The target is a ribbon-helix-helix domain-containing protein from Ignavibacteriota, possibly shown as a single domain: MIKKIITTVLDPEVKDKLYKYSQENYIPAGKIVANSINEFNNSIKTNRDYKLKFNDFDRIKTETFNCSITEDLFKIVVELSTNLGISKRLLLREIITDFVTQKL

The starting design is a 69-residue minibinder: SEEEAEREFREEAREAARDLGRIEDRKLARRGVSPEERRRLVAEVERRKYREILREFRELYRREEAEAQ

Predicted structure:
């Protein structure tokens, strides 16, 4: 299976929480991201009125975040970002942030 | 190959660095820093973050290759 490396920006607190969860539960960070993409994709299929809150790279602190996902998931991210009219980086930031803060 | 994968990744890395530069620009503008000085400082941030993103890409790529063996 071919993997793609993607990049986005995350709040330091979100990135720290993601890696802490990864370490504590022995789940690779890429798997956590994959779960977030799949959950969002499923939710958008069942609720066409779903809105992400795409405010705002206007945070005091943001950090880069790279991870590896499958090519199939990468294609899903591309399709979602195109349909929503936003960049892949913004989509990933919001999806990951929501997942990490809600599912912890 | 790593070189080919990195070549494909570079545009994403540039765009991510530019996003971080825009964030820095807005912070500096709120602090009253002049447009000329902001352009200089933002360019420095963008260059630094671009190099950081590529370094992390190479580390992750090599780790993924090792695991695939």
């Amino acid at each position: 299976m071919i993997k793609k490396i993607i990049t986005t920006v995350l709040d330091p607190e979100v990135k720290d929480k993601l890696y802490k969860y990864s370490q504590e539960n022995y789940i690779p960070a890429g798997k956590i991201v994959a779960n977030s993409i799949n959950e969002f994709n499923n939710s958008i299929k069942t609720n066409r009125d779903y809105k992400l809150k795409f405010n705002d790279f206007d945070r005091i602190k943001t950090e880069t975040f790279n991870c590896s996902i499958t090519e199939d998931l990468f294609k899903i991210v591309v399709e979602l970002s195109t349909n929503l009219g936003i960049s892949k980086r913004l989509l990933l930031r919001e999806i990951i942030t929501d997942f990490v803060t809600q599912k912890l | 190959s790593e070189e080919e994968a990195e070549r494909e990744f570079r545009e994403e890395a540039r765009e991510a660095a530019r996003d971080l530069g825009r964030i820095e620009d807005r912070k500096l503008a709120r602090r009253g820093v002049s447009p000329e000085e902001r352009r200089r400082l933002v360019a420095e941030v963008e260059r630094r973050k671009y190099r950081e993103i590529l370094r992390e890409f190479r580390e992750l790529y090599r780790r993924e290759e090792a695991e695939a063996q």

The site on the target includes a strand running through Lys3, Lys4, Ile5, Ile6, Thr7 and Val9, and strand residues Thr64 and Asn66 to Ser68. It also takes in a loop from Phe57 to Ile60 and a basic helical patch formed by Lys88 and Arg89. The binder's first helix reaches the N-terminal strand, the basic patch and the loop, while its second helix lies against the strands. All structures and effects on binding described here are computed rather than measured. Each variant is compared with the parent sequence, meaning the best design up to that point, and all mutations are in the binder.

The first variant, F9N+F57H+L60I, is predicted to boost binding. In the first helix, Phe9 packs against target Ile5, Ile6 and Thr7, whereas the smaller Asn9 only grazes Ile5. In the second helix, His57 keeps the phenylalanine's contact with target Ile5, adds packing against Asn66, and hydrogen bonds to Thr7 and Asn66. Binder Ile60 retains the leucine's contacts with target Ile5 and Asn66 but not Cys67.

Elsewhere, binder Glu15 gains a salt bridge to target Lys88 and Ala16 settles against target Thr7 and Arg89, while Glu15, Leu20 and Ile23 give up some packing. Histidine plausibly suits a strand surface that mixes nonpolar and polar side chains, but this comparison cannot separate the mutations. The variant becomes the parent sequence.

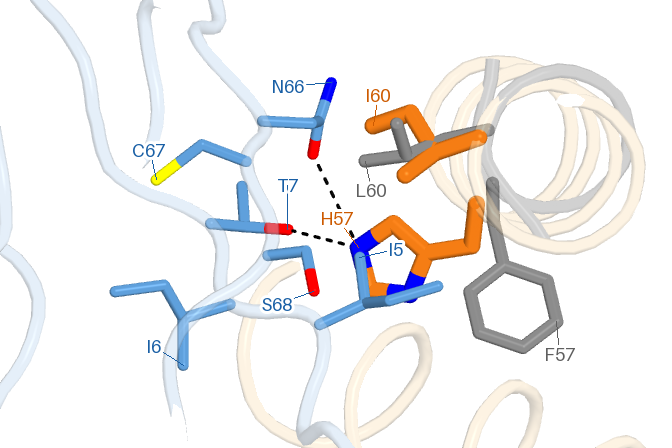
L60I and F57H beside target Ile5, Thr7 and Asn66, with old side chains in gray, new ones in orange and target residues in blue. Only one of the repeated predictions is pictured each time, with dashes for its possible hydrogen bonds; the text counts only contacts that most of the models share.

E15I is predicted to diminish binding sharply. In the parent sequence, Glu15 on the first helix forms salt bridges with target Lys88 and Arg89. Isoleucine cannot pair with these charges, and the variant yields no reliable model of the complex. The acidic group therefore appears to help position the helix on the basic patch, and Glu15 is retained.

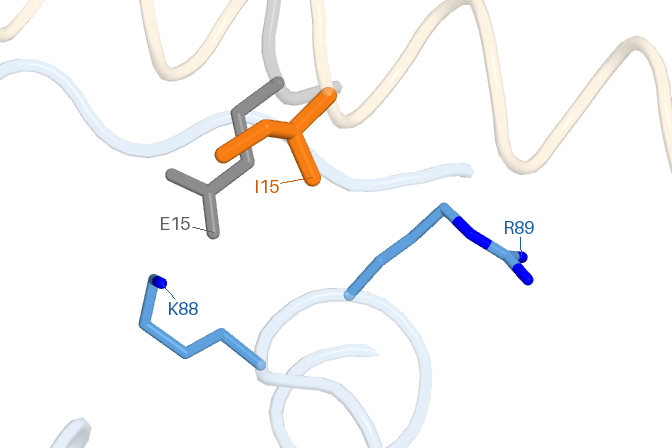
E15I beside target Lys88 and Arg89.

With K27M, predicted binding is reduced. Lys27, further along the first helix, rests against Asp58 in the target loop, while methionine makes only marginal contact with Asp58 and Arg59. A new hydrogen bond from binder Glu12 to the backbone of target Thr7 does not compensate. Methionine is similar to lysine in length but uncharged, which may make it a poorer neighbor for an aspartate. The parent sequence stands.

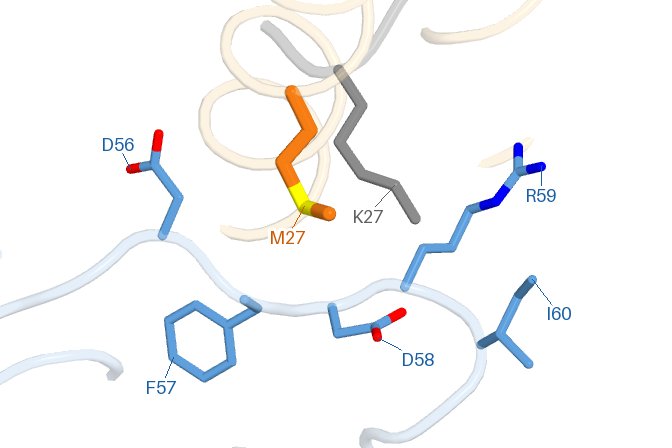
K27M beside the target segment from Asp56 to Ile60.

E64L, near the end of the second helix, greatly reduces predicted binding. Glu64 hydrogen bonds to target Ser68, an interaction that a leucine side chain cannot make. The variant cannot be placed on the target with confidence, so there are no new contacts to assess. This end of the interface seems to need a polar partner, and the mutation is discarded.

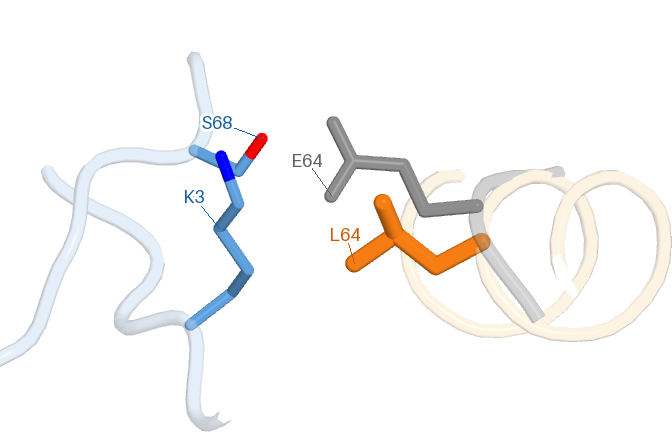
E64L beside target Lys3 and Ser68.

For I60F, predicted binding is strongly reduced. Binder Ile60 sits on the second helix against target Ile5 and Asn66, and no dependable binding arrangement emerges with phenylalanine in its place. Both side chains are hydrophobic, which points to size or shape as the difficulty. A rigid aromatic ring may not fit a space that accommodates leucine or isoleucine. Ile60 is kept.

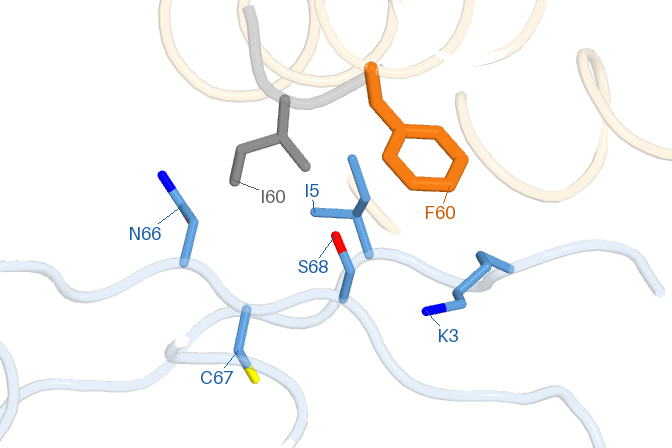
I60F beside target Ile5, Asn66 and neighboring strand residues.

H57L is predicted to diminish binding substantially. Leucine preserves the histidine's packing against target Ile5 and Asn66 but loses the hydrogen bonds to Thr7 and Asn66. Binder Glu12 picks up packing and a backbone hydrogen bond at target Thr7, without offsetting the loss. Because this mutation stands alone and the packing survives, it suggests that the polar ring nitrogens account for much of the value of His57. The histidine remains in the parent sequence.

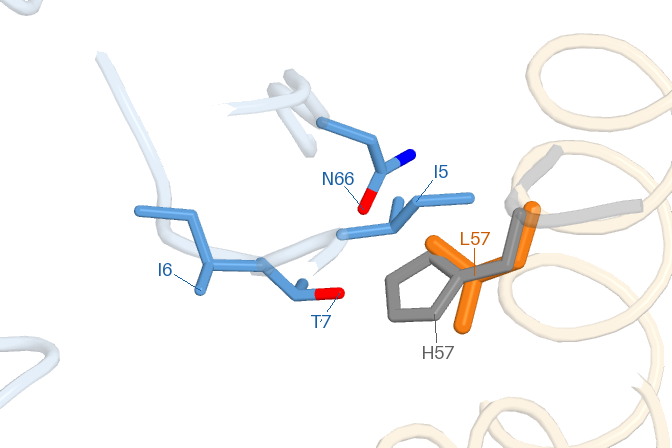
H57L beside target Ile5, Ile6, Thr7 and Asn66.

Combining E15L+I23V+E64V leaves predicted binding greatly reduced. The variant removes the groups that link Glu15 to target Lys88 and Arg89 and Glu64 to target Ser68. It also shortens Ile23, which lies against target Phe57 from the first helix. The resulting complex is too uncertain to interpret. The outcome agrees with the earlier single mutations at positions 15 and 64, but the share of each change, particularly I23V, is unknown. None is carried forward.

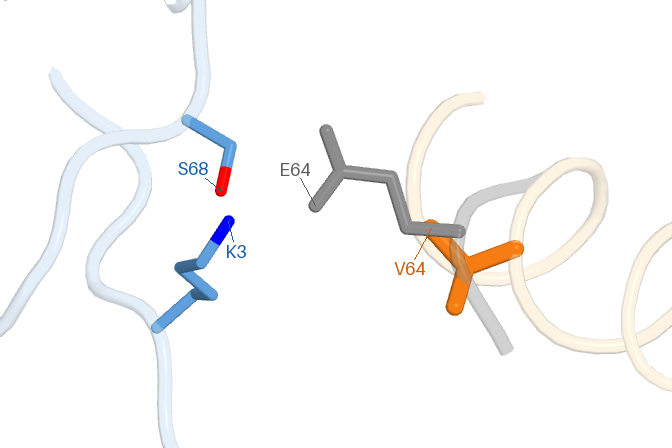
E64V beside target Lys3 and Ser68, with the variant laid onto the earlier design's pose.

E8A is predicted to boost binding. Glu8, early in the first helix, forms a salt bridge with target Lys4, which alanine only brushes. Binder Glu12 meanwhile gains a hydrogen bond to the backbone of target Thr7. That bond also appears with K27M and H57L, so the contacts do not clearly explain the gain. An exposed salt bridge can contribute little, and alanine's preference for helices may help. This variant becomes the parent sequence.

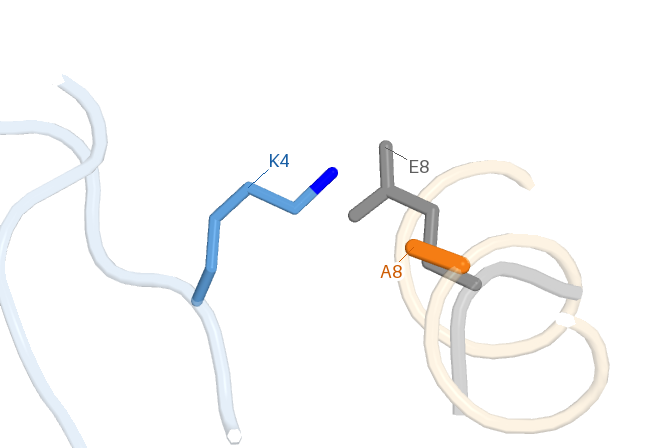
E8A beside target Lys4.

Predicted binding is much reduced by D19L. Asp19 in the first helix both packs against target Arg89 and forms a salt bridge with it. Leucine keeps the packing and extends it to target Val9 and Phe57, but gives up the charge pairing. Other contacts also shift. Binder Lys27 moves from target Asp58 to Ile60, and binder Tyr61 reaches target Ile5, while Ala16 loses its packing on target Arg89 and His57 its packing on target Asn66. The added nonpolar contact appears to be a poor exchange for an acid beside Arg89, so Asp19 stays.

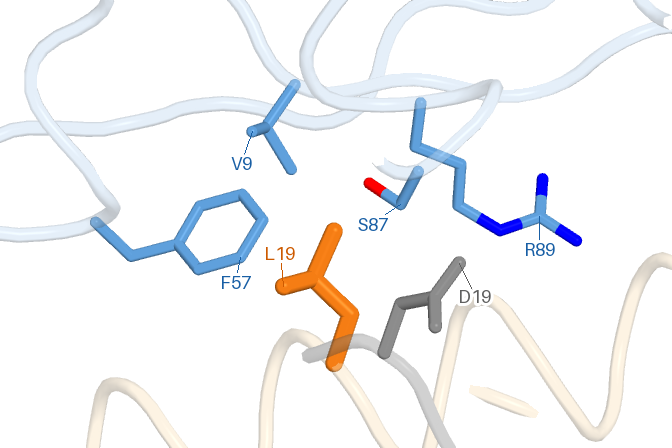
D19L beside target Val9, Phe57, Ser87 and Arg89.

I53M is predicted to diminish binding severely. Ile53 on the second helix lies against target Thr7, and with methionine the binder has no well-defined placement. The compact, branched isoleucine may fit the strand surface in a way that a longer, more flexible chain does not, although no reliable structure is available to confirm this. The parent sequence keeps Ile53.

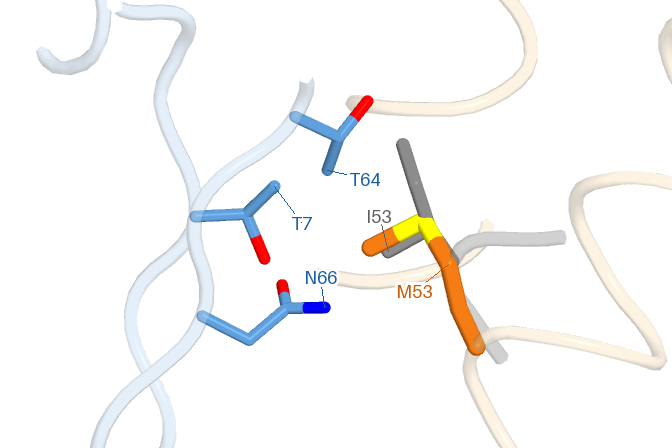
I53M beside target Thr7, Thr64 and Asn66.

With E15W, predicted binding is again strongly reduced. Tryptophan can in principle stack against lysine or arginine, but it cannot reproduce the salt bridges from Glu15 to target Lys88 and Arg89, and no credible complex results. Aliphatic and aromatic replacements fare alike here, which suggests that the missing negative charge matters more than the shape of the substitute. The mutation is not adopted.

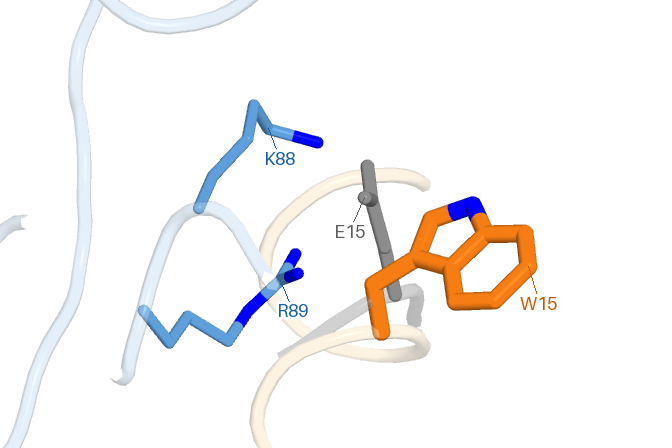
E15W beside target Lys88 and Arg89.

The variant E15F+L20M+K27Q, confined to the first helix, is predicted to diminish binding markedly. In the parent sequence, Glu15 pairs with the target's basic patch, Leu20 lightly touches target Val9 and Thr64, and Lys27 rests against target Asp58. The variant's position on the target is unresolved. Given the single mutations at position 15, losing the glutamate could suffice, but the effects of L20M and K27Q are not isolated. The parent sequence is retained.

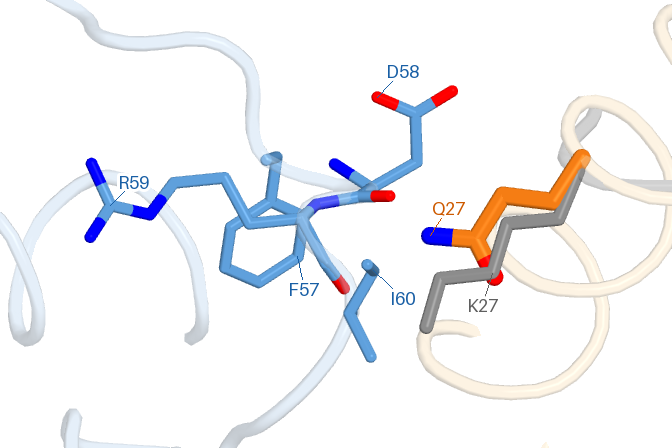
K27Q beside target Phe57, Asp58, Arg59 and Ile60, with the variant laid onto the earlier design's pose.

K27N causes a large reduction in predicted binding. Like methionine, asparagine replaces the lysine's packing against target Asp58 with only glancing contact at Asp58 and Arg59. Here the salt bridge from binder Arg30 to target Asp58 is lost as well. Neither neutral residue matches lysine, and the shorter one seems to loosen the helix's hold on the loop further. Lys27 is kept.

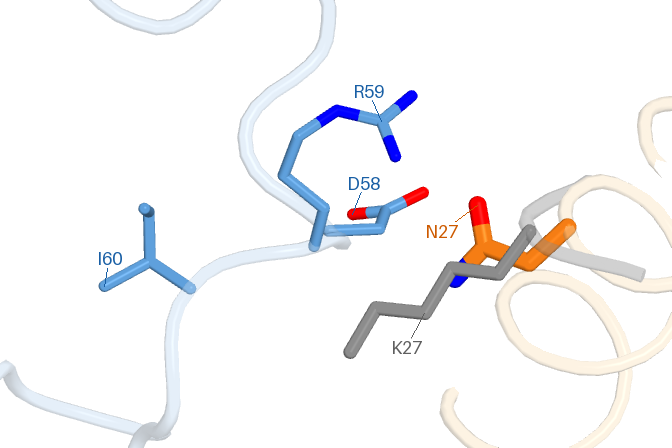
K27N beside target Asp58, Arg59 and Ile60.

For N9M, predicted binding is improved. Asn9 makes little contact with target Ile5, whereas methionine packs against it. Binder His57 also gains contact with target Ile6, while Glu12 loses its hydrogen bond to the Thr7 backbone. A longer nonpolar side chain is a reasonable partner for isoleucine and restores some of the packing that Phe9 provides in the starting design. Methionine and phenylalanine are not compared directly, however. This variant becomes the parent sequence.

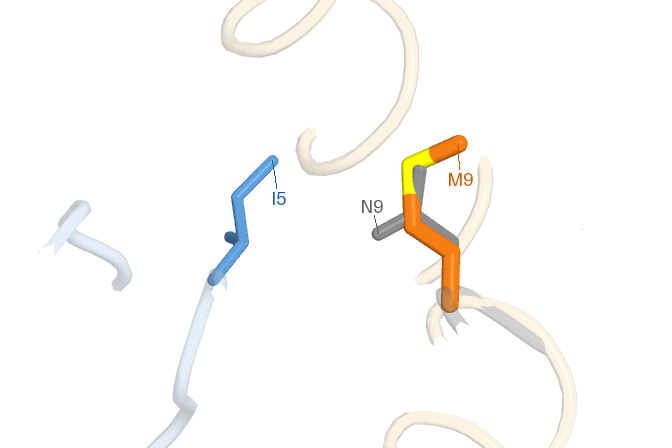
N9M beside target Ile5.

V45H leaves predicted binding essentially unchanged. Position 45 lies in the second helix, and neither valine nor histidine makes persistent contact with the target. The result is consistent with a position outside the interface, and the parent sequence keeps Val45.

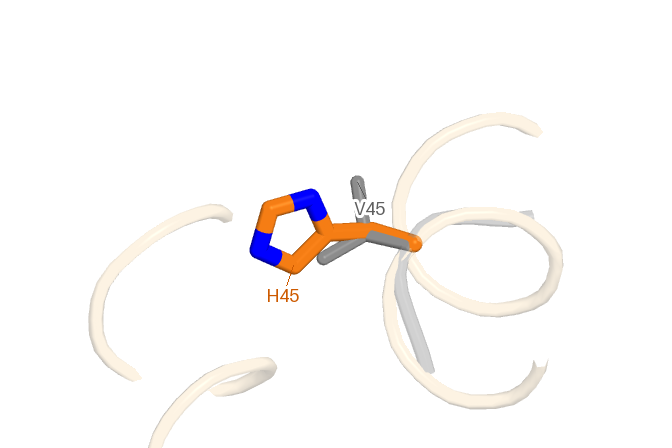
V45H, with no target residue close enough to be drawn.

Introduced into the current parent sequence, E64L is again predicted to diminish binding sharply. This time contacts can be assigned. Leucine lies against target Lys3 and loses the glutamate's hydrogen bond to Ser68, while binder Glu12 regains its bond to the Thr7 backbone. A similar outcome in both backgrounds supports the inference that nonpolar contact cannot replace the polar interaction here. Glu64 is retained.

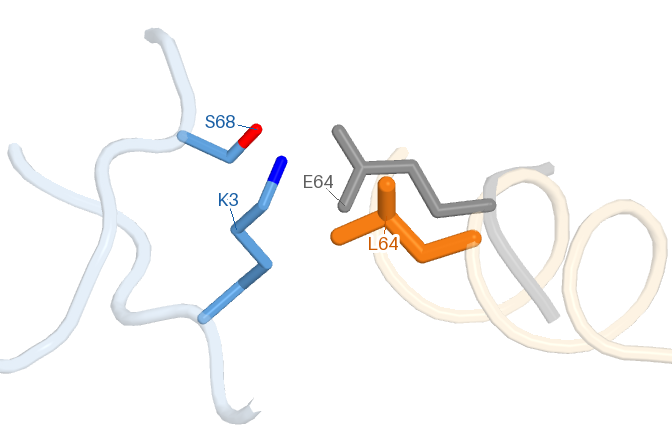
E64L beside target Lys3 and Ser68.

The best design overall carries E8A+F9M+F57H+L60I relative to the start. Its predicted binding is greatly improved, and its interface is modelled with confidence.

The final sequence is: SEEEAERAMREEAREAARDLGRIEDRKLARRGVSPEERRRLVAEVERRKYREILREHREIYRREEAEAQ

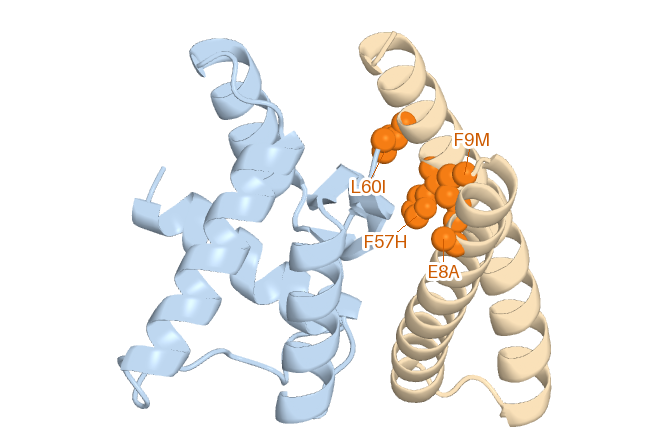
The final complex, with the target in pale blue, the binder in pale orange and side chains that differ from the start as orange spheres.

For this target, the predictions favor a binder that presents acidic side chains to Lys88 and Arg89. Binder Glu12, Glu15 and Asp19 fill this role, and every hydrophobic replacement tried at 15 or 19 reduces predicted binding. At the target loop, basic residues are favored beside Asp58. Lys27 packs there and hydrogen bonds to the Arg59 backbone in the final model, while Arg30 supplies a salt bridge and Ile23 covers target Phe57.

Along the strands, the predictions favor closely fitted nonpolar side chains, with binder Met9 and Ile60 against target Ile5 and binder Ile53 against target Thr7. These work alongside hydrogen bonds from binder His57 to target Thr7 and Asn66, from Glu56 to Asn66, and from Glu64 to Ser68. Position 8 does better with alanine than with its original salt bridge. The changes to avoid are nonpolar residues at 15, 19, 57 and 64, loss of the lysine at 27, and longer or bulkier replacements such as methionine at 53 and phenylalanine at 60.